# An antibody Fv against a Cucujiformia lipocalin/cytosolic fatty-acid binding domain-containing protein

Target sequence: MVLIEGKYAHQKSENLDEYFKANGVPYIPRKMMCSTNPTVEISKSGDKWTITTTTMFRTVAYTFKLGEGYEEHMPGTVLKSTTTLEGDKLITVCVAPNGSETVRTYSFSDEGMILTYKHKESQQEAIRHFKRL

Starting Fv, numbered sequentially along each chain: VH: DVQLQESGPSLVKPSQTLSLTCSVTGDSVDSNIWSWIRKFPGNRLEYMGFVLKDGETKYNPSLKSRISITRDTSKNQYYLDLNSVTTEDTATYYCANLEGDYWGQGTLVTVSA VL: DIVLTQSPATLSVTPGNSVSLSCRASQSVFDNLHWYQQKSHESPRLLIKYADERISGIPSRFSGSGSGTDFTLSINSVETEDFGMYFCQQILQLPITFGGGTKLEIK

All structures and binding outcomes described here were predicted by computation, and none has been measured.

## The light chain around target Arg58 and Pro26

The first variant carried light-chain Y50V, in CDR-L2, and was predicted to bind less tightly than the parent sequence, meaning the best design so far. Tyr50 had rested against target Arg58, whereas valine touched target Phe57 instead. Heavy-chain Glu99 also lost its contact with target Met32. An aromatic ring offers arginine a broad, flat surface, which a short, branched side chain probably could not replace.

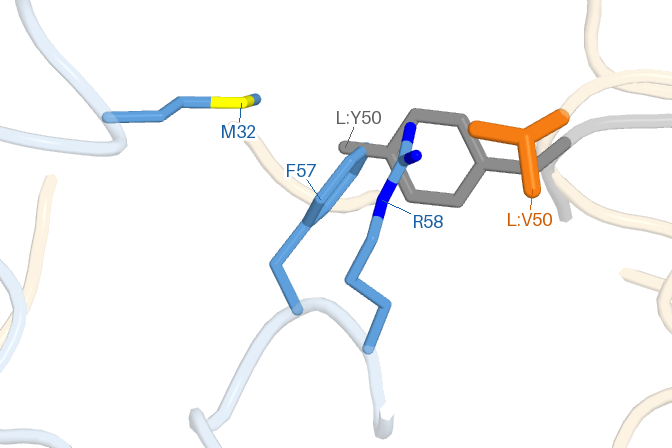
Light-chain Y50V is shown with the old side chain in gray, the new one in orange, and target Met32, Phe57 and Arg58 in blue. The close-ups each come from a single predicted structure, whose polar contacts are dashed; a bond that most other predictions lack is treated as absent in the text.

In the variant combining light-chain E53Y and L92F, predicted recognition of the target was poorer. Glu53, in CDR-L2, had formed a salt bridge with target Arg58. Tyrosine gave up that charge pairing and lay against Phe57 and Arg58, while light-chain Lys49 added packing with Phe57. In CDR-L3, Phe92 touched target Pro26 just as leucine had. The lost salt bridge was a plausible cause, although this variant alone could not separate the swaps.

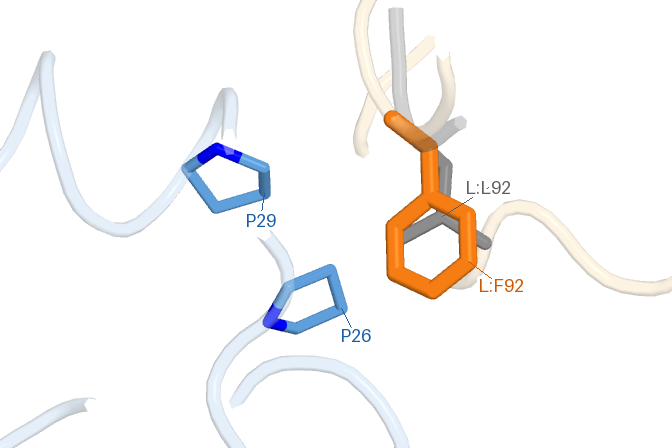
Light-chain L92F is shown beside target Pro26 and Pro29.

With light-chain L92M applied, the hold on the target was expected to weaken. Both leucine and methionine met target Pro26, so the contacts did not explain the decline. Methionine is more flexible and may have fitted the rigid proline ring less snugly.

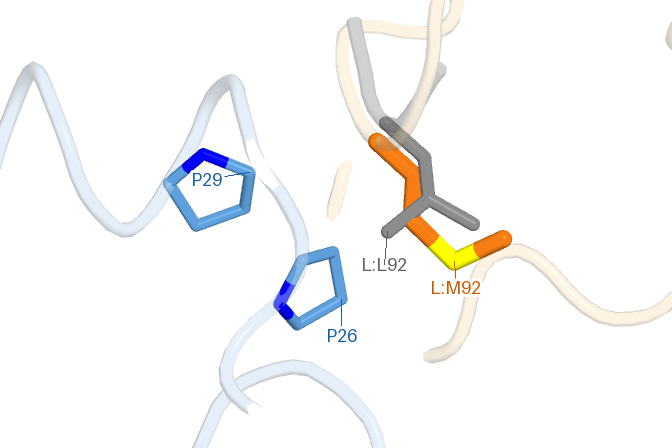
Light-chain L92M is shown near target Pro26 and Pro29.

For light-chain Y50A, predicted affinity declined from that of the parent sequence. Alanine only grazed target Arg58, and across the interface heavy-chain Phe50 lost contact with target Tyr27. Like the valine result, this suggested that a small side chain left too much of the arginine uncovered.

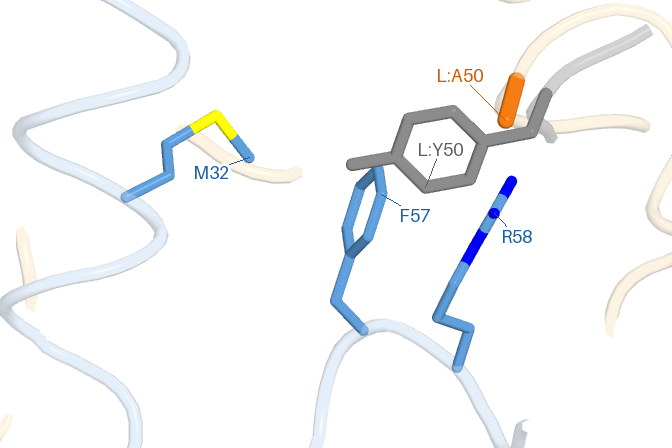
Light-chain Y50A is shown with target Met32, Phe57 and Arg58.

## CDR-L1 and the target surface around Gly76

Modelled binding by the variant with light-chain D31W and L94V resembled that of the parent sequence. Asp31, in CDR-L1, had made its own salt bridge with target Arg58, while tryptophan settled against target His73 and Met74. In CDR-L3, valine preserved the contacts of Leu94 with target Tyr27 and Ile28. New packing may have offset the lost charge pair, but neither swap was tested alone and neither was kept.

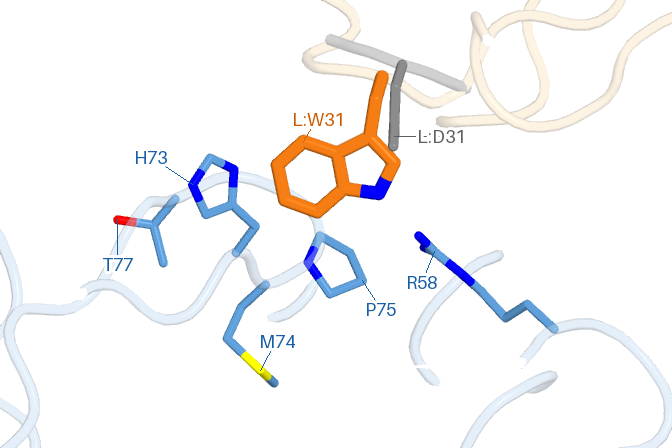
Light-chain D31W is shown among target Arg58, His73, Met74, Pro75 and Thr77.

Light-chain F30W seemed to leave predicted affinity where it was. Phe30 had lain against target Gly76, whose lack of a side chain lets a ring approach the backbone closely. Tryptophan kept that contact and extended to Thr77. The extra reach brought no evident benefit, and phenylalanine stayed.

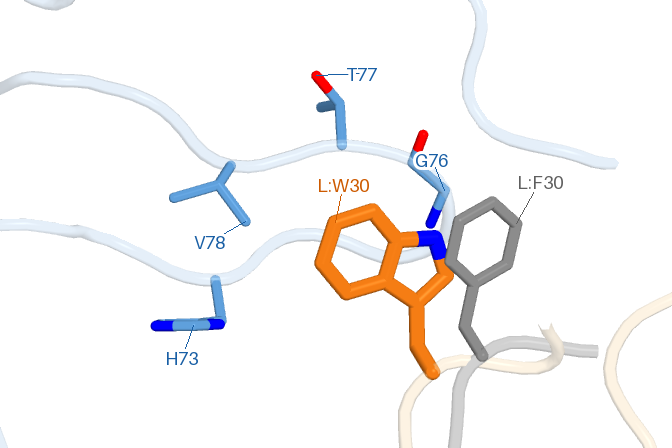
Light-chain F30W is shown with target His73, Gly76, Thr77 and Val78.

## Side chains facing target Lys31, Pro26 and Arg58

The heavy-chain L52D variant, altered in CDR-H2, was computed to form a looser complex than the parent sequence. Leu52 had leaned on target Lys31, but aspartate made no lasting contact with the target. An acid near a lysine can look attractive, yet much of a lysine side chain is hydrocarbon, and leucine probably suited that portion. Heavy-chain Glu56 already supplied a partner for the charge.

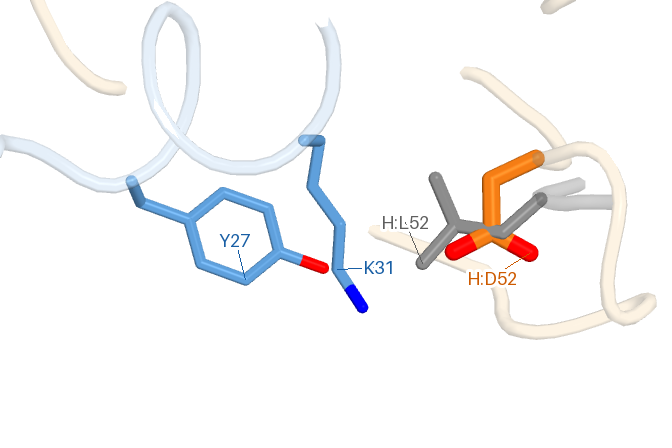
Heavy-chain L52D is shown near target Tyr27 and Lys31.

In the variant with light-chain L92F alone, predicted recognition was intact. Phenylalanine retained leucine's contact with target Pro26 and also reached Gly76, but without an advantage it was not carried forward. This result pointed to E53Y as the likely liability in the earlier pair. It also showed that size alone could not account for the poorer methionine result.

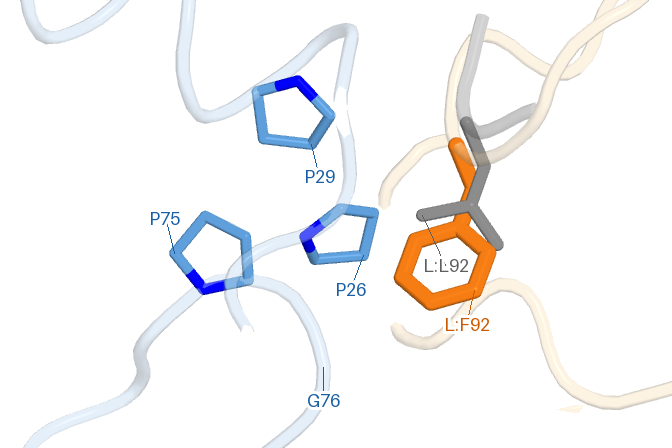
Light-chain L92F is shown with target Pro26, Pro29, Pro75 and Gly76.

When light-chain Y50H was applied, binding was expected to weaken. Histidine still lay against target Arg58, although heavy-chain Phe50 again lost target Tyr27. Merely touching the arginine was apparently not enough. Valine, alanine and histidine all fell short, suggesting that tyrosine's larger ring, or its hydroxyl, mattered here.

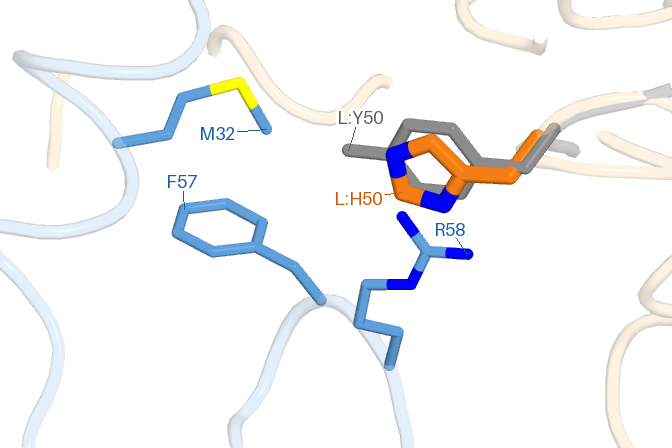
Light-chain Y50H is shown beside target Met32, Phe57 and Arg58.

## The helical face from target Tyr27 to Ser35

For heavy-chain I33F, in CDR-H1, predicted affinity improved over the parent sequence. Isoleucine had only brushed target Lys31 and Ser35. Phenylalanine made firm contact with both and with Met32, all on the target's helical face. The longer, flat side chain probably filled an underused space, meeting the methionine and the hydrocarbon part of the lysine. This variant became the parent sequence.

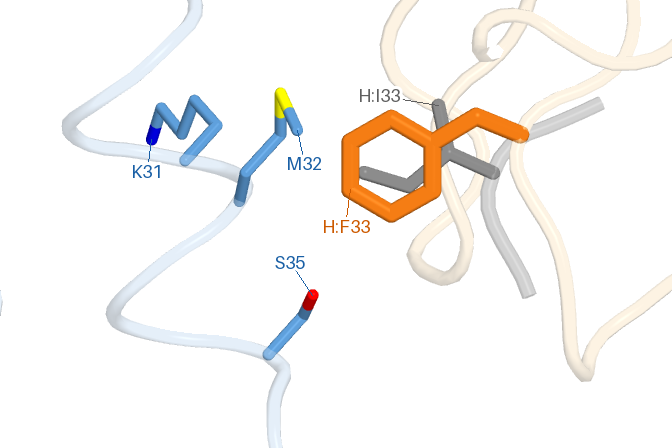
Heavy-chain I33F is shown with target Lys31, Met32 and Ser35.

Modelled binding by the variant with heavy-chain K58A and light-chain N32Y surpassed that of the new parent sequence. In CDR-H2, alanine maintained the contact that Lys58 had made with target Tyr27. In CDR-L1, Asn32 had scarcely reached target Gly76, whereas tyrosine nestled against Pro29 and Pro75. Heavy-chain Phe33 gained contact with target Phe57, and heavy-chain Phe50 lost Tyr27, so that loss did not always accompany a poorer outcome.

Aromatic rings often stack well against prolines, and removing a lysine near target Lys31 could have eased charge repulsion. Either swap might therefore have helped, and both were carried forward without separate credit.

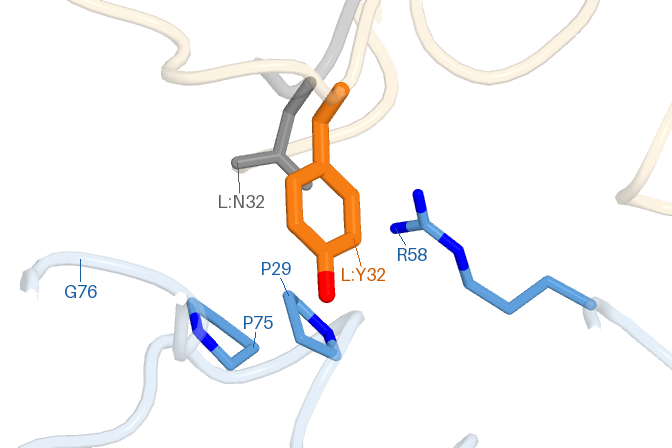
Light-chain N32Y is shown among target Pro29, Arg58, Pro75 and Gly76.

Heavy-chain F50Y together with light-chain I96D appeared to leave predicted affinity lower. At heavy-chain position 50, in CDR-H2, the old and new rings both only skimmed target Ile28. In CDR-L3, Ile96 had sat firmly against Ile28, but aspartate hardly met it, and light-chain Leu94 lost its contact there too. Placing a charge beside this hydrophobic residue was the likelier problem, though a cost from the added hydroxyl could not be excluded.

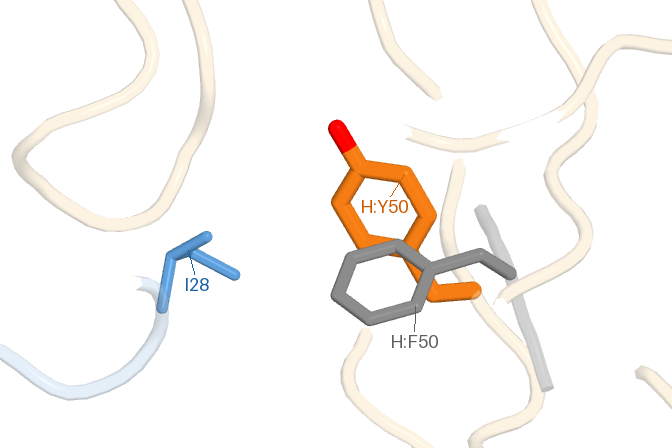
Heavy-chain F50Y is shown near target Ile28.

## Around target Pro26, Tyr27 and Gly76

The light-chain Q93Y variant, altered in CDR-L3, was predicted to bind more tightly than the parent sequence. Glutamine had made only glancing contact with target Ile28, while tyrosine rested against Pro26. Elsewhere, heavy-chain Phe50 regained target Tyr27, light-chain Phe30 reached Thr77, and light-chain Leu92 met Pro75. The ring probably suited the proline and may have helped the surrounding loops settle closer. This variant became the parent sequence.

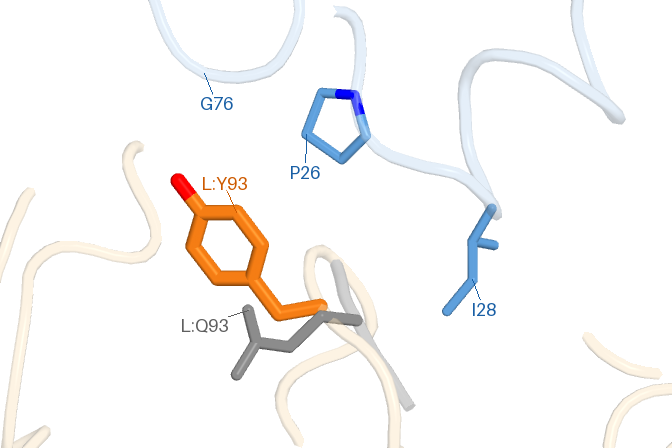
Light-chain Q93Y is shown with target Pro26, Ile28 and Gly76.

In the heavy-chain T57V variant, computed recognition of the target was unchanged. Threonine and valine have similar shapes, and at this CDR-H2 position each only grazed target Tyr27. Neighboring heavy-chain Glu56 added packing with Tyr27, to no evident effect. The threonine hydroxyl seemed to matter little, and the swap was not kept.

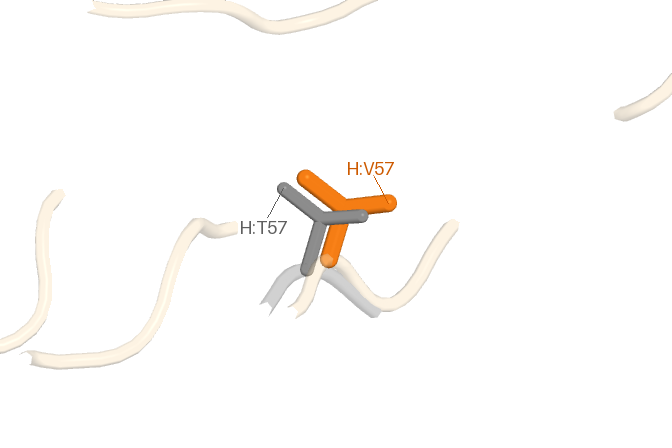
Heavy-chain T57V is shown with no target residue close enough to be drawn.

With light-chain F30Y applied, binding was expected to persist at about the same strength. Phe30 by then spanned target Gly76, Thr77 and Val78. Tyrosine kept Gly76 and Thr77 and formed a hydrogen bond to the Gly76 backbone, but no longer lay against Val78. Heavy-chain Glu56 again added packing with target Tyr27. The new bond may only have repaid the lost packing or displaced water, and phenylalanine was retained.

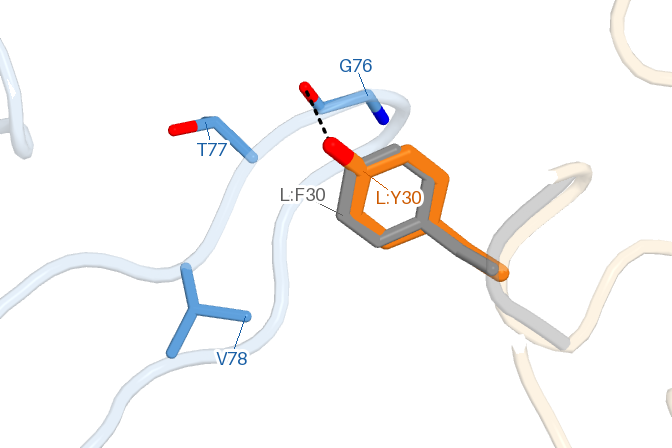
Light-chain F30Y is shown beside target Gly76, Thr77 and Val78.

## What the target wants from a binder

The best design carried heavy-chain I33F and K58A with light-chain N32Y and Q93Y. It was predicted to bind far better than the starting Fv, with a confidently modelled interface.

Final sequence: VH: DVQLQESGPSLVKPSQTLSLTCSVTGDSVDSNFWSWIRKFPGNRLEYMGFVLKDGETAYNPSLKSRISITRDTSKNQYYLDLNSVTTEDTATYYCANLEGDYWGQGTLVTVSA VL: DIVLTQSPATLSVTPGNSVSLSCRASQSVFDYLHWYQQKSHESPRLLIKYADERISGIPSRFSGSGSGTDFTLSINSVETEDFGMYFCQQILYLPITFGGGTKLEIK

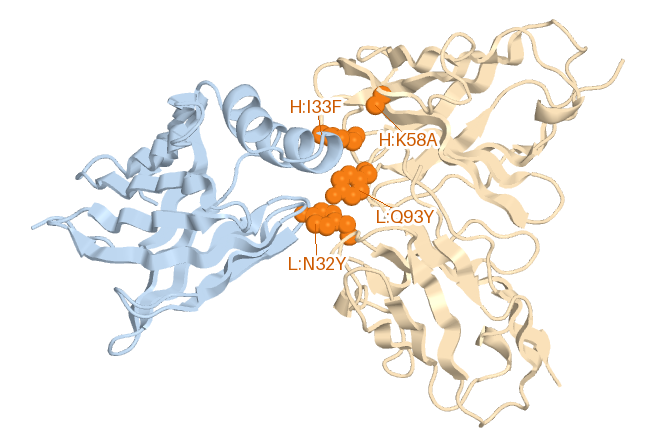
The whole final complex is shown with the target in pale blue, the binder in pale orange and the side chains that differ from the start as orange spheres.

The predictions favored aromatic side chains where the original residues had scarcely reached the target. The clearest cases were phenylalanine at heavy-chain 33, against target Lys31, Met32 and Ser35, and tyrosine at light-chain 93, against Pro26. Light-chain Tyr32, which ended up against Pro75, fitted this pattern but was tested only alongside heavy-chain Ala58. Where a residue already made good contact, as at light-chain 30 and 92, a new or larger ring brought no predicted gain.

On the helical face, the predictions favored hydrophobic cover from heavy-chain Leu52 on target Lys31 and probably light-chain Ile96 on Ile28. At target Arg58, they favored tyrosine at light-chain 50 and, by inference, glutamate at light-chain 53. The final model also retained light-chain Asp31 paired with Arg58, heavy-chain Glu56 bonded to Tyr27 and Lys31, and heavy-chain Leu98 and Glu99 against Met32. Heavy-chain Lys53 and light-chain Lys49 hydrogen-bonded to the backbones of Ser35 and Phe57, respectively.

The predictions argued against smaller side chains at light-chain 50, methionine at light-chain 92 and aspartate at heavy-chain 52. Less directly, they also disfavored losing the acid at light-chain 53 or introducing one at light-chain 96.